# Shaping a nanobody against a bacterial peroxiredoxin

A proline on one of the target's strands is the landmark of this site, with several side chains of the starting binder gathered around its ring. The target is a peroxiredoxin from Burkholderiales, possibly a single domain of it, and the binder is a 124-residue nanobody. Every structure and binding outcome here comes from prediction rather than experiment.

Target sequence: MTASLWQRLATVLRRQRWRAHLGTLLTVMAVLVGAHLWQTRHVPSGPVPDLPLVLTSGETTTLHAWRARHPGQPVALHVWAEWCPICRTEEHSITRLHQDWPVLTLAMQSGSLQTVQKVLEKRQLPWNTAIDSQGTLARSLGVQSVPALLVIDVHGHVRAATVGYTSEIGMRLRMLWVRMVQ

Starting nanobody: QVQLQESGGGLVQAGGSLRLSCAASGRTDSIDFIGWFRQAPGKEREFVATVIAGDNLPVYADFVKGRFTLSRDNAKNMVYLQMNSLKPEDTAVYYCGAGGLKYFGGGRKLYEYWGQGTQVTVSS

The predicted pose of the binder on its target:
């Protein structure tokens, strides 16, 4: 009698379970990649327009001039809204990211400069936020919903983007990736 | 679709003032950005001042240093640039530029419509 049927069956079942686990992993990865591509399909990967910016500090500038203050580095552009609950979950991640990388925040459809100043003060966010009362700046960037994060390389091109919740690790990996490939 | 007509340029002595006007006509409801640019001989067109149509919050280039004021009259579809304390280096052709949201994130320019320009010459 060759090796028992049970030993042969156990070997086949272990191999089939491993193949099923691999197939499941690949399917999950494909779904996650597909969802990411769908969520970011409207965010262009090309050059950003030179947006006029009015910041909560009272300073006015343009996106090109603002980026020029951070030569040699990618910059993150975080689009949020006062009324956005998911944006609230990212506030600390964005604040911590800003400690290590240049971050510009943009308040979409969140009222006047004074209103946004009060929101930032109440929430204890040390951000100098661009005002986008009508959502014009966000739409010019291809951003249709918040929260969004765009990573802009040294040449002014969007190289990475997310829409919806993004973890701090996800934000940092995108910054590092753009820094490497720019 | 949108026509822009500048006026108000001319010759002025250093320290003087001029007021440039830009009349917008056509499908002006599609304009989201409108502003002023200038081009000196042998140089590229450079940003001077702009405003987002809905916010009425002007943004100025750094060299302006409070000398220029951008204002709008929405009822007349007019945009003005009040230029004070003019310097010889402000000598250029000044252009009114406008653009709209239909011009999408794939486009590289916020300003797709341009006027013919008005000459500003500042003598020393």
């Amino acid at each position: 009698m060759t090796a028992s049927l049970w030993q042969r069956l156990a070997t086949v079942l272990r191999r089939q379970r491993w193949r099923a686990h691999l197939g499941t992993l690949l399917t999950v990865m494909a779904v996650l990649v597909g969802a990411h591509l769908w969520q970011t399909r409207h965010v262009p990967s090309g050059p950003v327009p030179d947006l006029p910016l009015v910041l909560t500090s009272g300073e006015t500038t343009t996106l090109h001039a603002w980026r020029a203050r951070h030569p040699g580095q990618p910059v993150a552009l975080h689009v949020w809204a006062e009324w956005c609950p998911i944006c609230r979950t990212e506030e600390h991640s964005i604040t911590r990211l800003h400690q290590d990388w240049p971050v510009l925040t943009l308040a979409m459809q969140s009222g006047s400069l004074q209103t946004v100043q009060k929101v930032l003060e109440k929430r204890q966010l040390p951000w100098n936020t661009a005002i986008d009362s009508q959502g014009t700046l966000a739409r010019s960037l291809g951003v249709q919903s918040v929260p969004a994060l765009l990573v802009i390389d040294v040449h002014g091109h969007v190289r990475a983007a997310t829409v919806g919740y993004t973890s701090e690790i996800g934000m940092r990996l995108r910054m590092l990736w753009v820094r490497m490939v720019q | 679709q949108v026509q822009l007509q500048e006026s108000g340029g001319g010759l002025v002595q250093a320290g003087g003032s001029l007021r440039l006007s830009c009349a917008a006509s056509g499908r002006t409801d599609s304009i989201d950005f409108i502003g002023w640019f200038r081009q000196a001989p042998g140089k590229e067109r450079e940003f001077v001042a702009t405003v987002i149509a809905g916010d009425n919050l002007p943004v100025y280039a750094d060299f302006v240093k409070g000398r220029f004021t951008l204002s709008r009259d929405n009822a007349k579809n007019m945009v003005y640039l009040q230029m004070n304390s003019l310097k010889p280096e402000d000598t250029a052709v000044y252009y009114c530029g406008a653009g709209g949201l239909k011009y999408f994130g794939g486009g590289r320019k916020l300003y797709e419509y341009w006027g013919q320009g008005t000459q500003v010459t500042v003598s020393s």

Residues are numbered sequentially along each chain, not by an antibody scheme. Every mutation is made in the binder and compared with the current lead, the best design so far, which at first is the starting nanobody.

## L110V

Q: Leu110, in the binder's CDR3, rests against the target's Pro49, Asp50 and Leu51. Does L110V strengthen the binder's hold?

A: No, predicted binding gets far weaker, and the mutation is dropped. No reliable bound arrangement emerges. Valine is shorter and branches next to the backbone, so it probably cannot reach this target loop as leucine does.

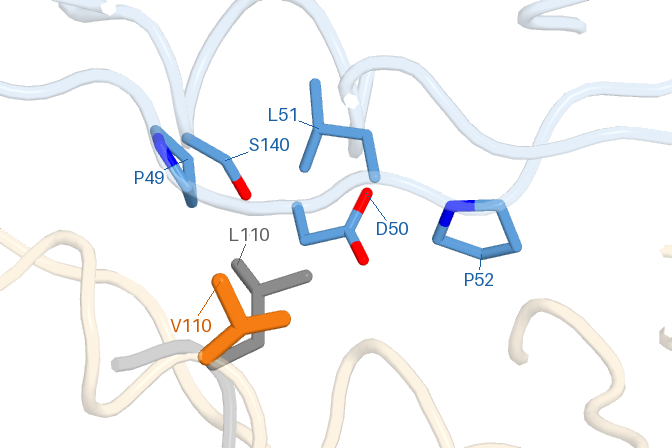
L110V near the target's Pro49, Asp50 and Leu51, with the old side chain gray, the new one orange and target residues blue. Dashes in these pictures mark polar contacts in a single prediction; the discussion ignores those that don't recur across predictions.

## L110E

Q: How does L110E, which puts an acid in place of the same leucine, change affinity?

A: It probably lowers it sharply, so Leu110 stays. The model cannot place this design with confidence. A carboxylate is likely a poor partner for the target's nonpolar Pro49 and Leu51, and Asp50 may repel it.

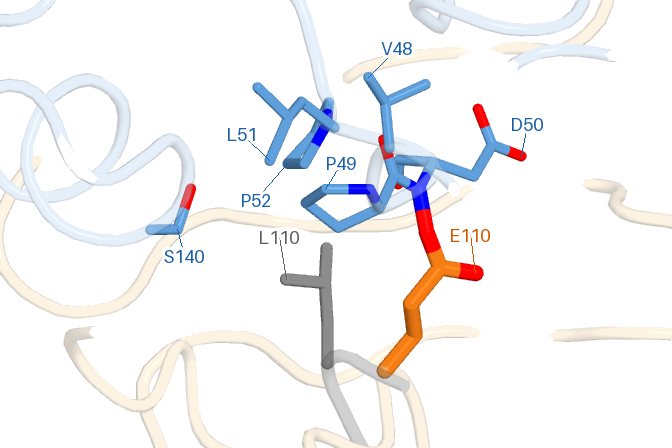
L110E beside the target's Pro49, Asp50 and Leu51.

## D32W

Q: The binder's Asp32, in CDR1, touches Thr136 on a target helix. What is your best estimate of whether D32W strengthens, weakens or preserves binding?

A: It weakens binding greatly, by this estimate, and is discarded. The predicted complex is too uncertain to show new contacts. A large aromatic ring may be a poor substitute for a small acid beside this polar stretch of helix.

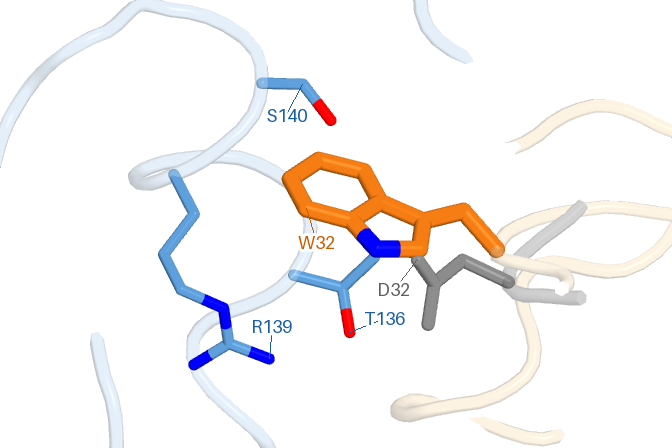
D32W overlaid on the earlier design's pose, with the target's Thr136, Arg139 and Ser140.

## V59I

Q: Val59, in the binder's CDR2, lies against the target's Pro52, Leu53, Thr60 and Thr61. Is there any binding penalty from V59I?

A: Yes, a large predicted penalty, and valine is kept. No dependable pose is found. Isoleucine adds only one carbon, which suggests that valine already fills the space against these strands.

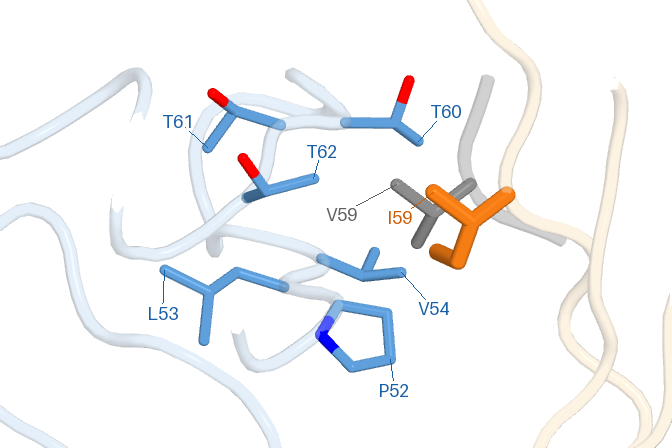
V59I among the target's Pro52, Leu53, Thr60 and Thr61.

## L101S

Q: The binder's Leu101, in CDR3, only grazes the target's Arg139 and Ser140. Can you explain what L101S does to binding?

A: It enhances predicted binding, and this design becomes the current lead. Ser101 hydrogen-bonds to Arg139 and sits against Ser140, while the binder's Val59 loses touch with the target's Leu53. A smaller side chain probably lets CDR3 settle closer to the helix.

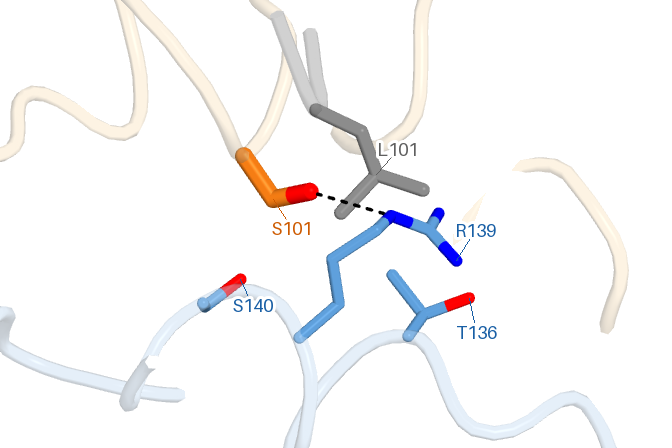
L101S with the target's Thr136, Arg139 and Ser140.

## R108V

Q: Arg108, in the binder's CDR3, makes only glancing contact with the target's Pro49. What does R108V do to binding?

A: It weakens predicted binding severely and is not carried forward. The model finds no convincing way to seat the binder. So faint a contact does not explain the loss, though arginine might help hold CDR3 in shape.

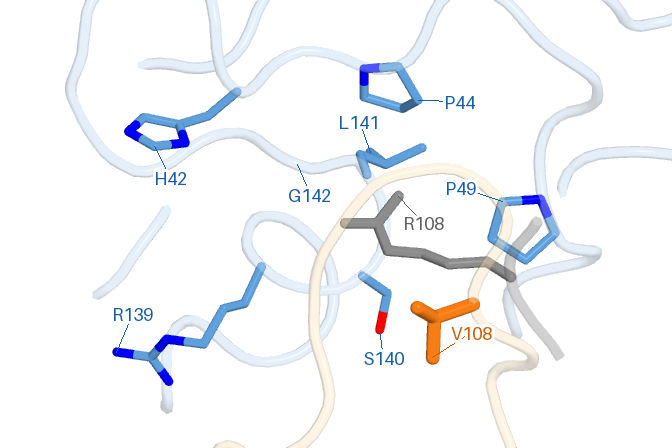
R108V with target residues including Pro44, Pro49 and Arg139.

## D32H

Q: In the current lead, the binder's Asp32 touches the target's Thr136 and also forms a salt bridge with Arg139. Does D32H strengthen the hold?

A: No, binding is predicted to get far weaker, and Asp32 remains. The binder's placement becomes unreliable. Histidine, like tryptophan, is bulkier and has no negative charge to pair with the arginine, and either difference could matter.

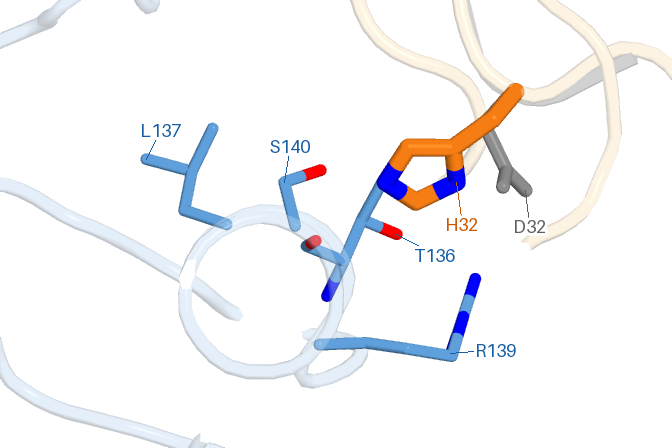
D32H overlaid on the earlier design's pose, near the target's Thr136, Arg139 and Ser140.

## S101V

Q: The binder's Ser101 hydrogen-bonds to the target's Arg139 and touches Ser140. How does S101V change affinity?

A: It probably leaves it about unchanged, so the current lead keeps serine. Val101 touches both target residues but loses the hydrogen bond. That bond therefore looks dispensable, and compact size may be what serine and valine both offer over leucine.

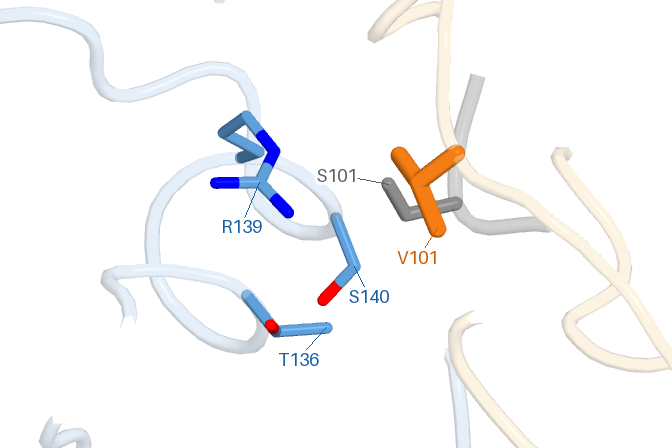
S101V beside the target's Thr136, Arg139 and Ser140.

## L57F

Q: Leu57, in the binder's CDR2, leans on the target's Val54. Would you estimate that L57F strengthens, weakens or preserves binding?

A: It weakens binding greatly, by this estimate, and is set aside. Phe57 still touches Val54, so the contacts alone do not account for the drop. A broad, flat ring may fit this spot less well than a branched aliphatic chain.

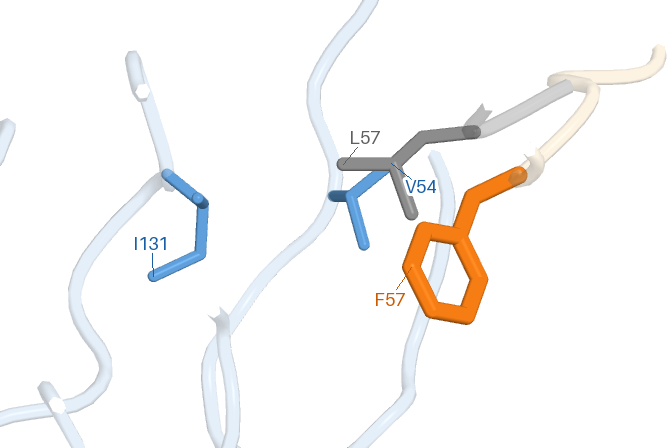
L57F with the target's Val54 and Ile131.

## S101W

Q: Is there any binding penalty from S101W, which replaces the binder's serine next to the target's Arg139 and Ser140?

A: Yes, a heavy one in the prediction, so serine stays. Trp101 touches Ser140 but no longer engages Arg139. Valine manages without the hydrogen bond, so bulk is the likelier problem: serine and valine do best here, leucine less well and tryptophan poorly.

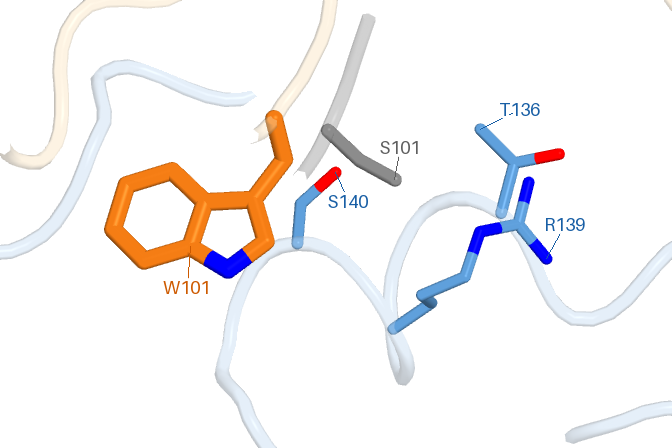
S101W near the target's Thr136, Arg139 and Ser140.

## L110M

Q: In the current lead, the binder's Leu110 contacts the target's Pro49 and Leu51. Can you explain what L110M does to binding?

A: It impairs predicted binding, though less than valine or glutamate did, and is not kept. Met110 retains those contacts and adds Asp50 and Pro52, while the binder's Phe33 gains the target's Leu51 and Ser140. Wider contact need not mean a better fit. Methionine preserves nonpolar reach, but its flexible chain may sit less snugly than leucine's branched tip.

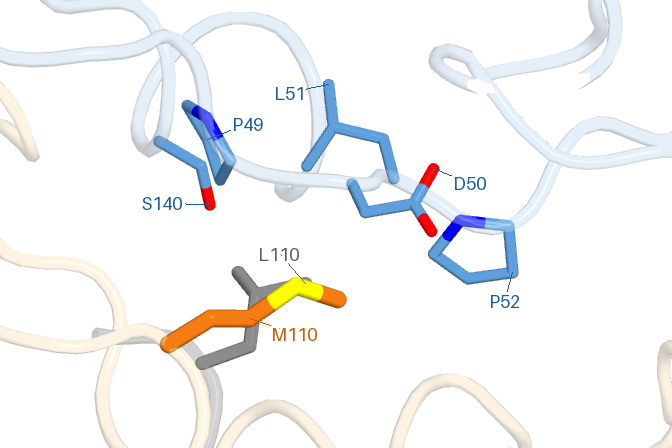
L110M alongside the target's Pro49, Asp50, Leu51 and Pro52.

## T50I

Q: The binder's Thr50, in CDR2, sits against the target's Pro52. What does T50I do to binding?

A: It weakens predicted binding greatly, and threonine is retained. No trustworthy complex results. A nonpolar residue might seem a natural partner for proline, but the binder's Phe33, Ile52 and Val59 already surround that ring. Isoleucine may crowd them, or the threonine hydroxyl may matter.

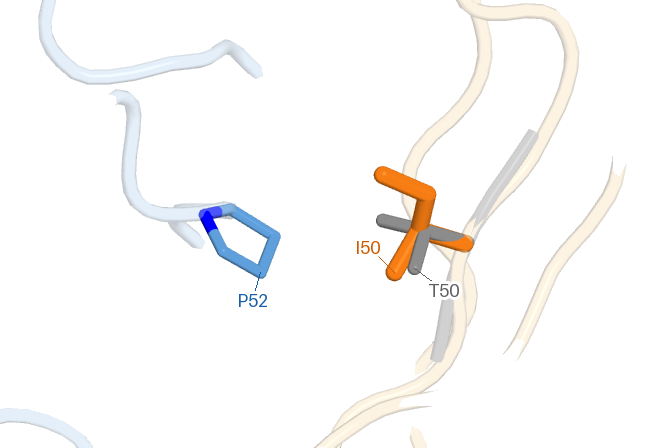
T50I overlaid on the earlier design's pose, next to the target's Pro52.

## L57Q

Q: Does L57Q, replacing the binder's leucine that meets the target's Val54, strengthen the hold?

A: No, predicted binding gets much weaker, and Leu57 stays. The model does not settle on a bound position. A polar amide probably makes a poor cover for valine. Taken with the phenylalanine result, this suggests that both nonpolar character and shape count here.

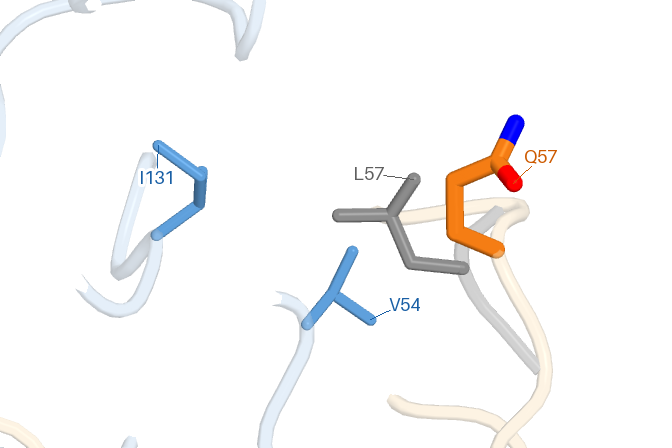
L57Q overlaid on the earlier design's pose, with the target's Val54 and Ile131.

## D32G

Q: How does D32G, which removes the binder side chain touching Thr136 and pairing with Arg139 of the target, change affinity?

A: It probably lowers it a great deal, and the current lead stands. Again the docking is uncertain. Glycine adds no bulk, so crowding cannot explain every loss at this position. Tryptophan, histidine and glycine all lack aspartate's carboxylate, which may serve the interface or the shape of CDR1.

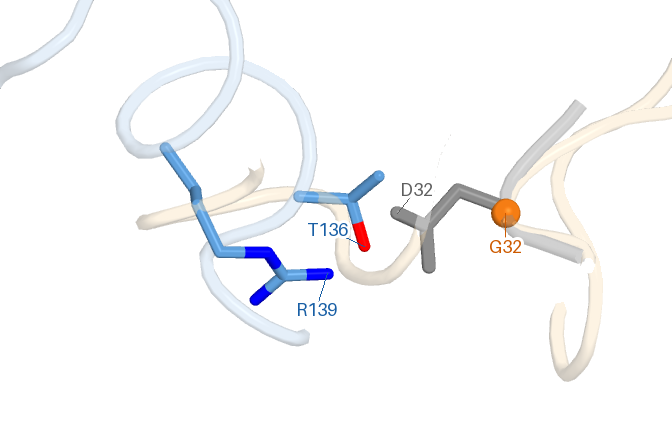
D32G overlaid on the earlier design's pose, near the target's Thr136 and Arg139.

## Y103P

Q: Tyr103, in the binder's CDR3, has no consistent contact with the target. By your best estimate, does Y103P strengthen, weaken or preserve binding?

A: It strengthens binding, by this estimate, and joins L101S in the current lead. Pro103 touches the target's Pro44 and Gly142. The binder's Ser101 and Phe104 gain backbone-to-backbone hydrogen bonds with the target's Ser140, and Phe33 reaches the target's Leu51. Proline restricts backbone rotation, so it may hold CDR3 in a shape that presents those bonding groups to the end of the helix.

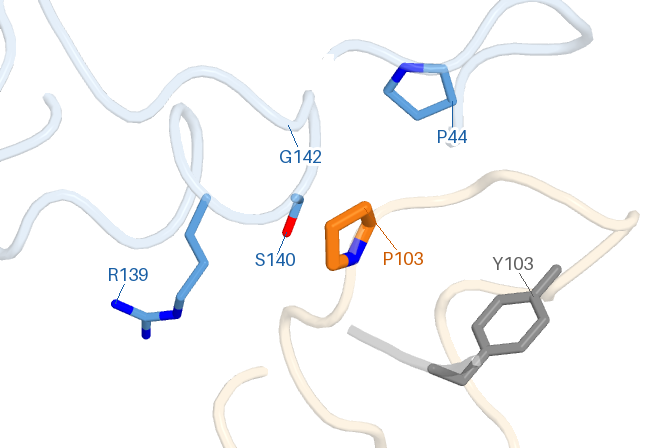
Y103P, with the old binder overlaid on the new pose, near the target's Pro44, Ser140 and Gly142.

## L110R

Q: The binder's Leu110 still lies against the target's Pro49 and Leu51. Is there any binding penalty from L110R?

A: Yes, a steep predicted penalty, so leucine is kept. No credible bound pose appears. Although the target's Asp50 is nearby, a positive charge fares as poorly as a negative one, which suggests that the nonpolar neighbours set the preference.

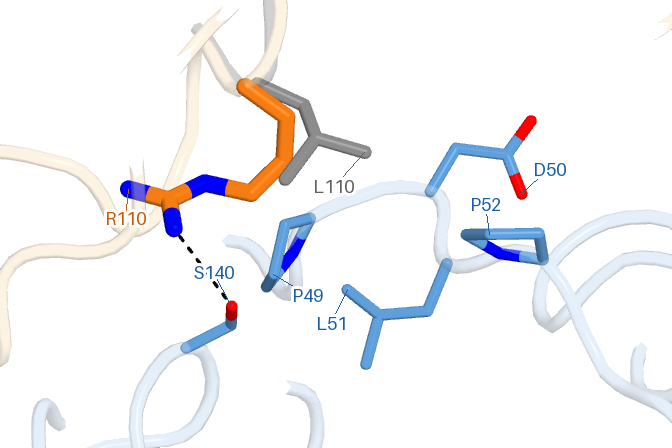
L110R beside the target's Pro49, Asp50 and Leu51.

## G54N

Q: Gly54, in the binder's CDR2, just brushes the target's Gln134. Can you explain what G54N does to binding?

A: It leaves predicted binding essentially unchanged, and glycine stays. Asn54 meets Gln134 just as lightly, while the binder's Phe33 loses the target's Leu51. This position probably lies at the rim, where an added side chain finds room but little to hold.

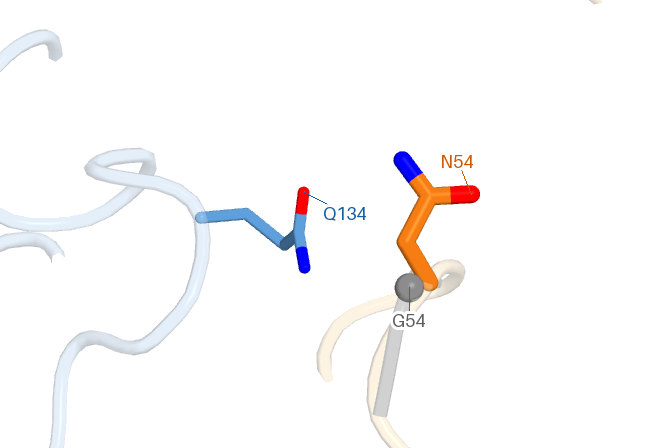
G54N near the target's Gln134.

## P58L

Q: The binder's Pro58, in CDR2, has only slight contact with the target's Thr60. What does P58L do to binding?

A: It strengthens predicted binding and is carried forward. Leu58 itself only skims the target's Val54 and Thr60. The binder's Asp55, however, now touches Ser133 and hydrogen-bonds to the backbone of Gln134, at the price of approaching the like-charged Asp132. Some contacts disappear: binder Phe33 with target Leu51, Ile52 with Leu137, and Pro103 with Pro44. The gain is probably indirect, with removal of the proline letting CDR2 shift.

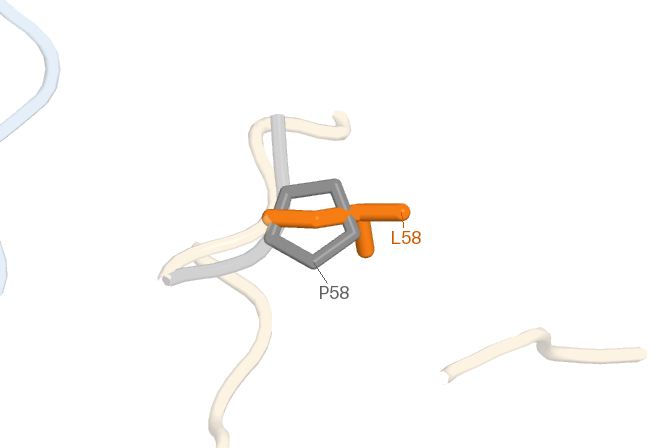
P58L, with no target residue close enough to be drawn.

## The final design

The best design overall combines L101S, Y103P and P58L. It is predicted to bind far better than the starting nanobody, and its interface is modelled with confidence.

Final nanobody: QVQLQESGGGLVQAGGSLRLSCAASGRTDSIDFIGWFRQAPGKEREFVATVIAGDNLLVYADFVKGRFTLSRDNAKNMVYLQMNSLKPEDTAVYYCGAGGSKPFGGGRKLYEYWGQGTQVTVSS

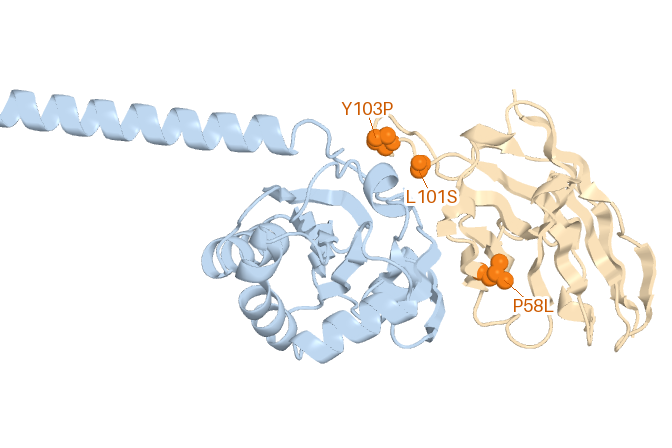
The whole final complex, with the target pale blue, the binder pale orange and the side chains that differ from the start as orange spheres.

## What this target wants from a binder

The predictions favor a close fit over the target's Pro52 and the surrounding strands and loop. On the binder, that means threonine at 50, valine at 59, leucine at 57 against Val54 and Ile131, and leucine at 110 against Pro49 and Leu51. Binder residues Phe33 and Ile52 bridge Pro52 and Thr136, Phe47 meets Thr62, and Phe104 lies along Pro44, Pro47, Val48, Pro49 and Leu141, though none of these was mutated.

At the target's helix, the predictions favor aspartate at binder position 32, even though the final model shows it touching only Thr136. They also favor a compact residue at 101, either serine or valine, beside Arg139. Proline at 103 and leucine at 58 are preferred, probably because they help the binder's loops hydrogen-bond to the target backbone at Ser140 and around Gln134. Position 54 accepts glycine or asparagine.

The changes to avoid, on these predictions, are extra bulk at binder positions 50, 59 and 101, an aromatic ring or polar amide at 57, a charge or different shape at 110, and loss of Asp32. Arg108 is also best kept despite its faint contact with the target.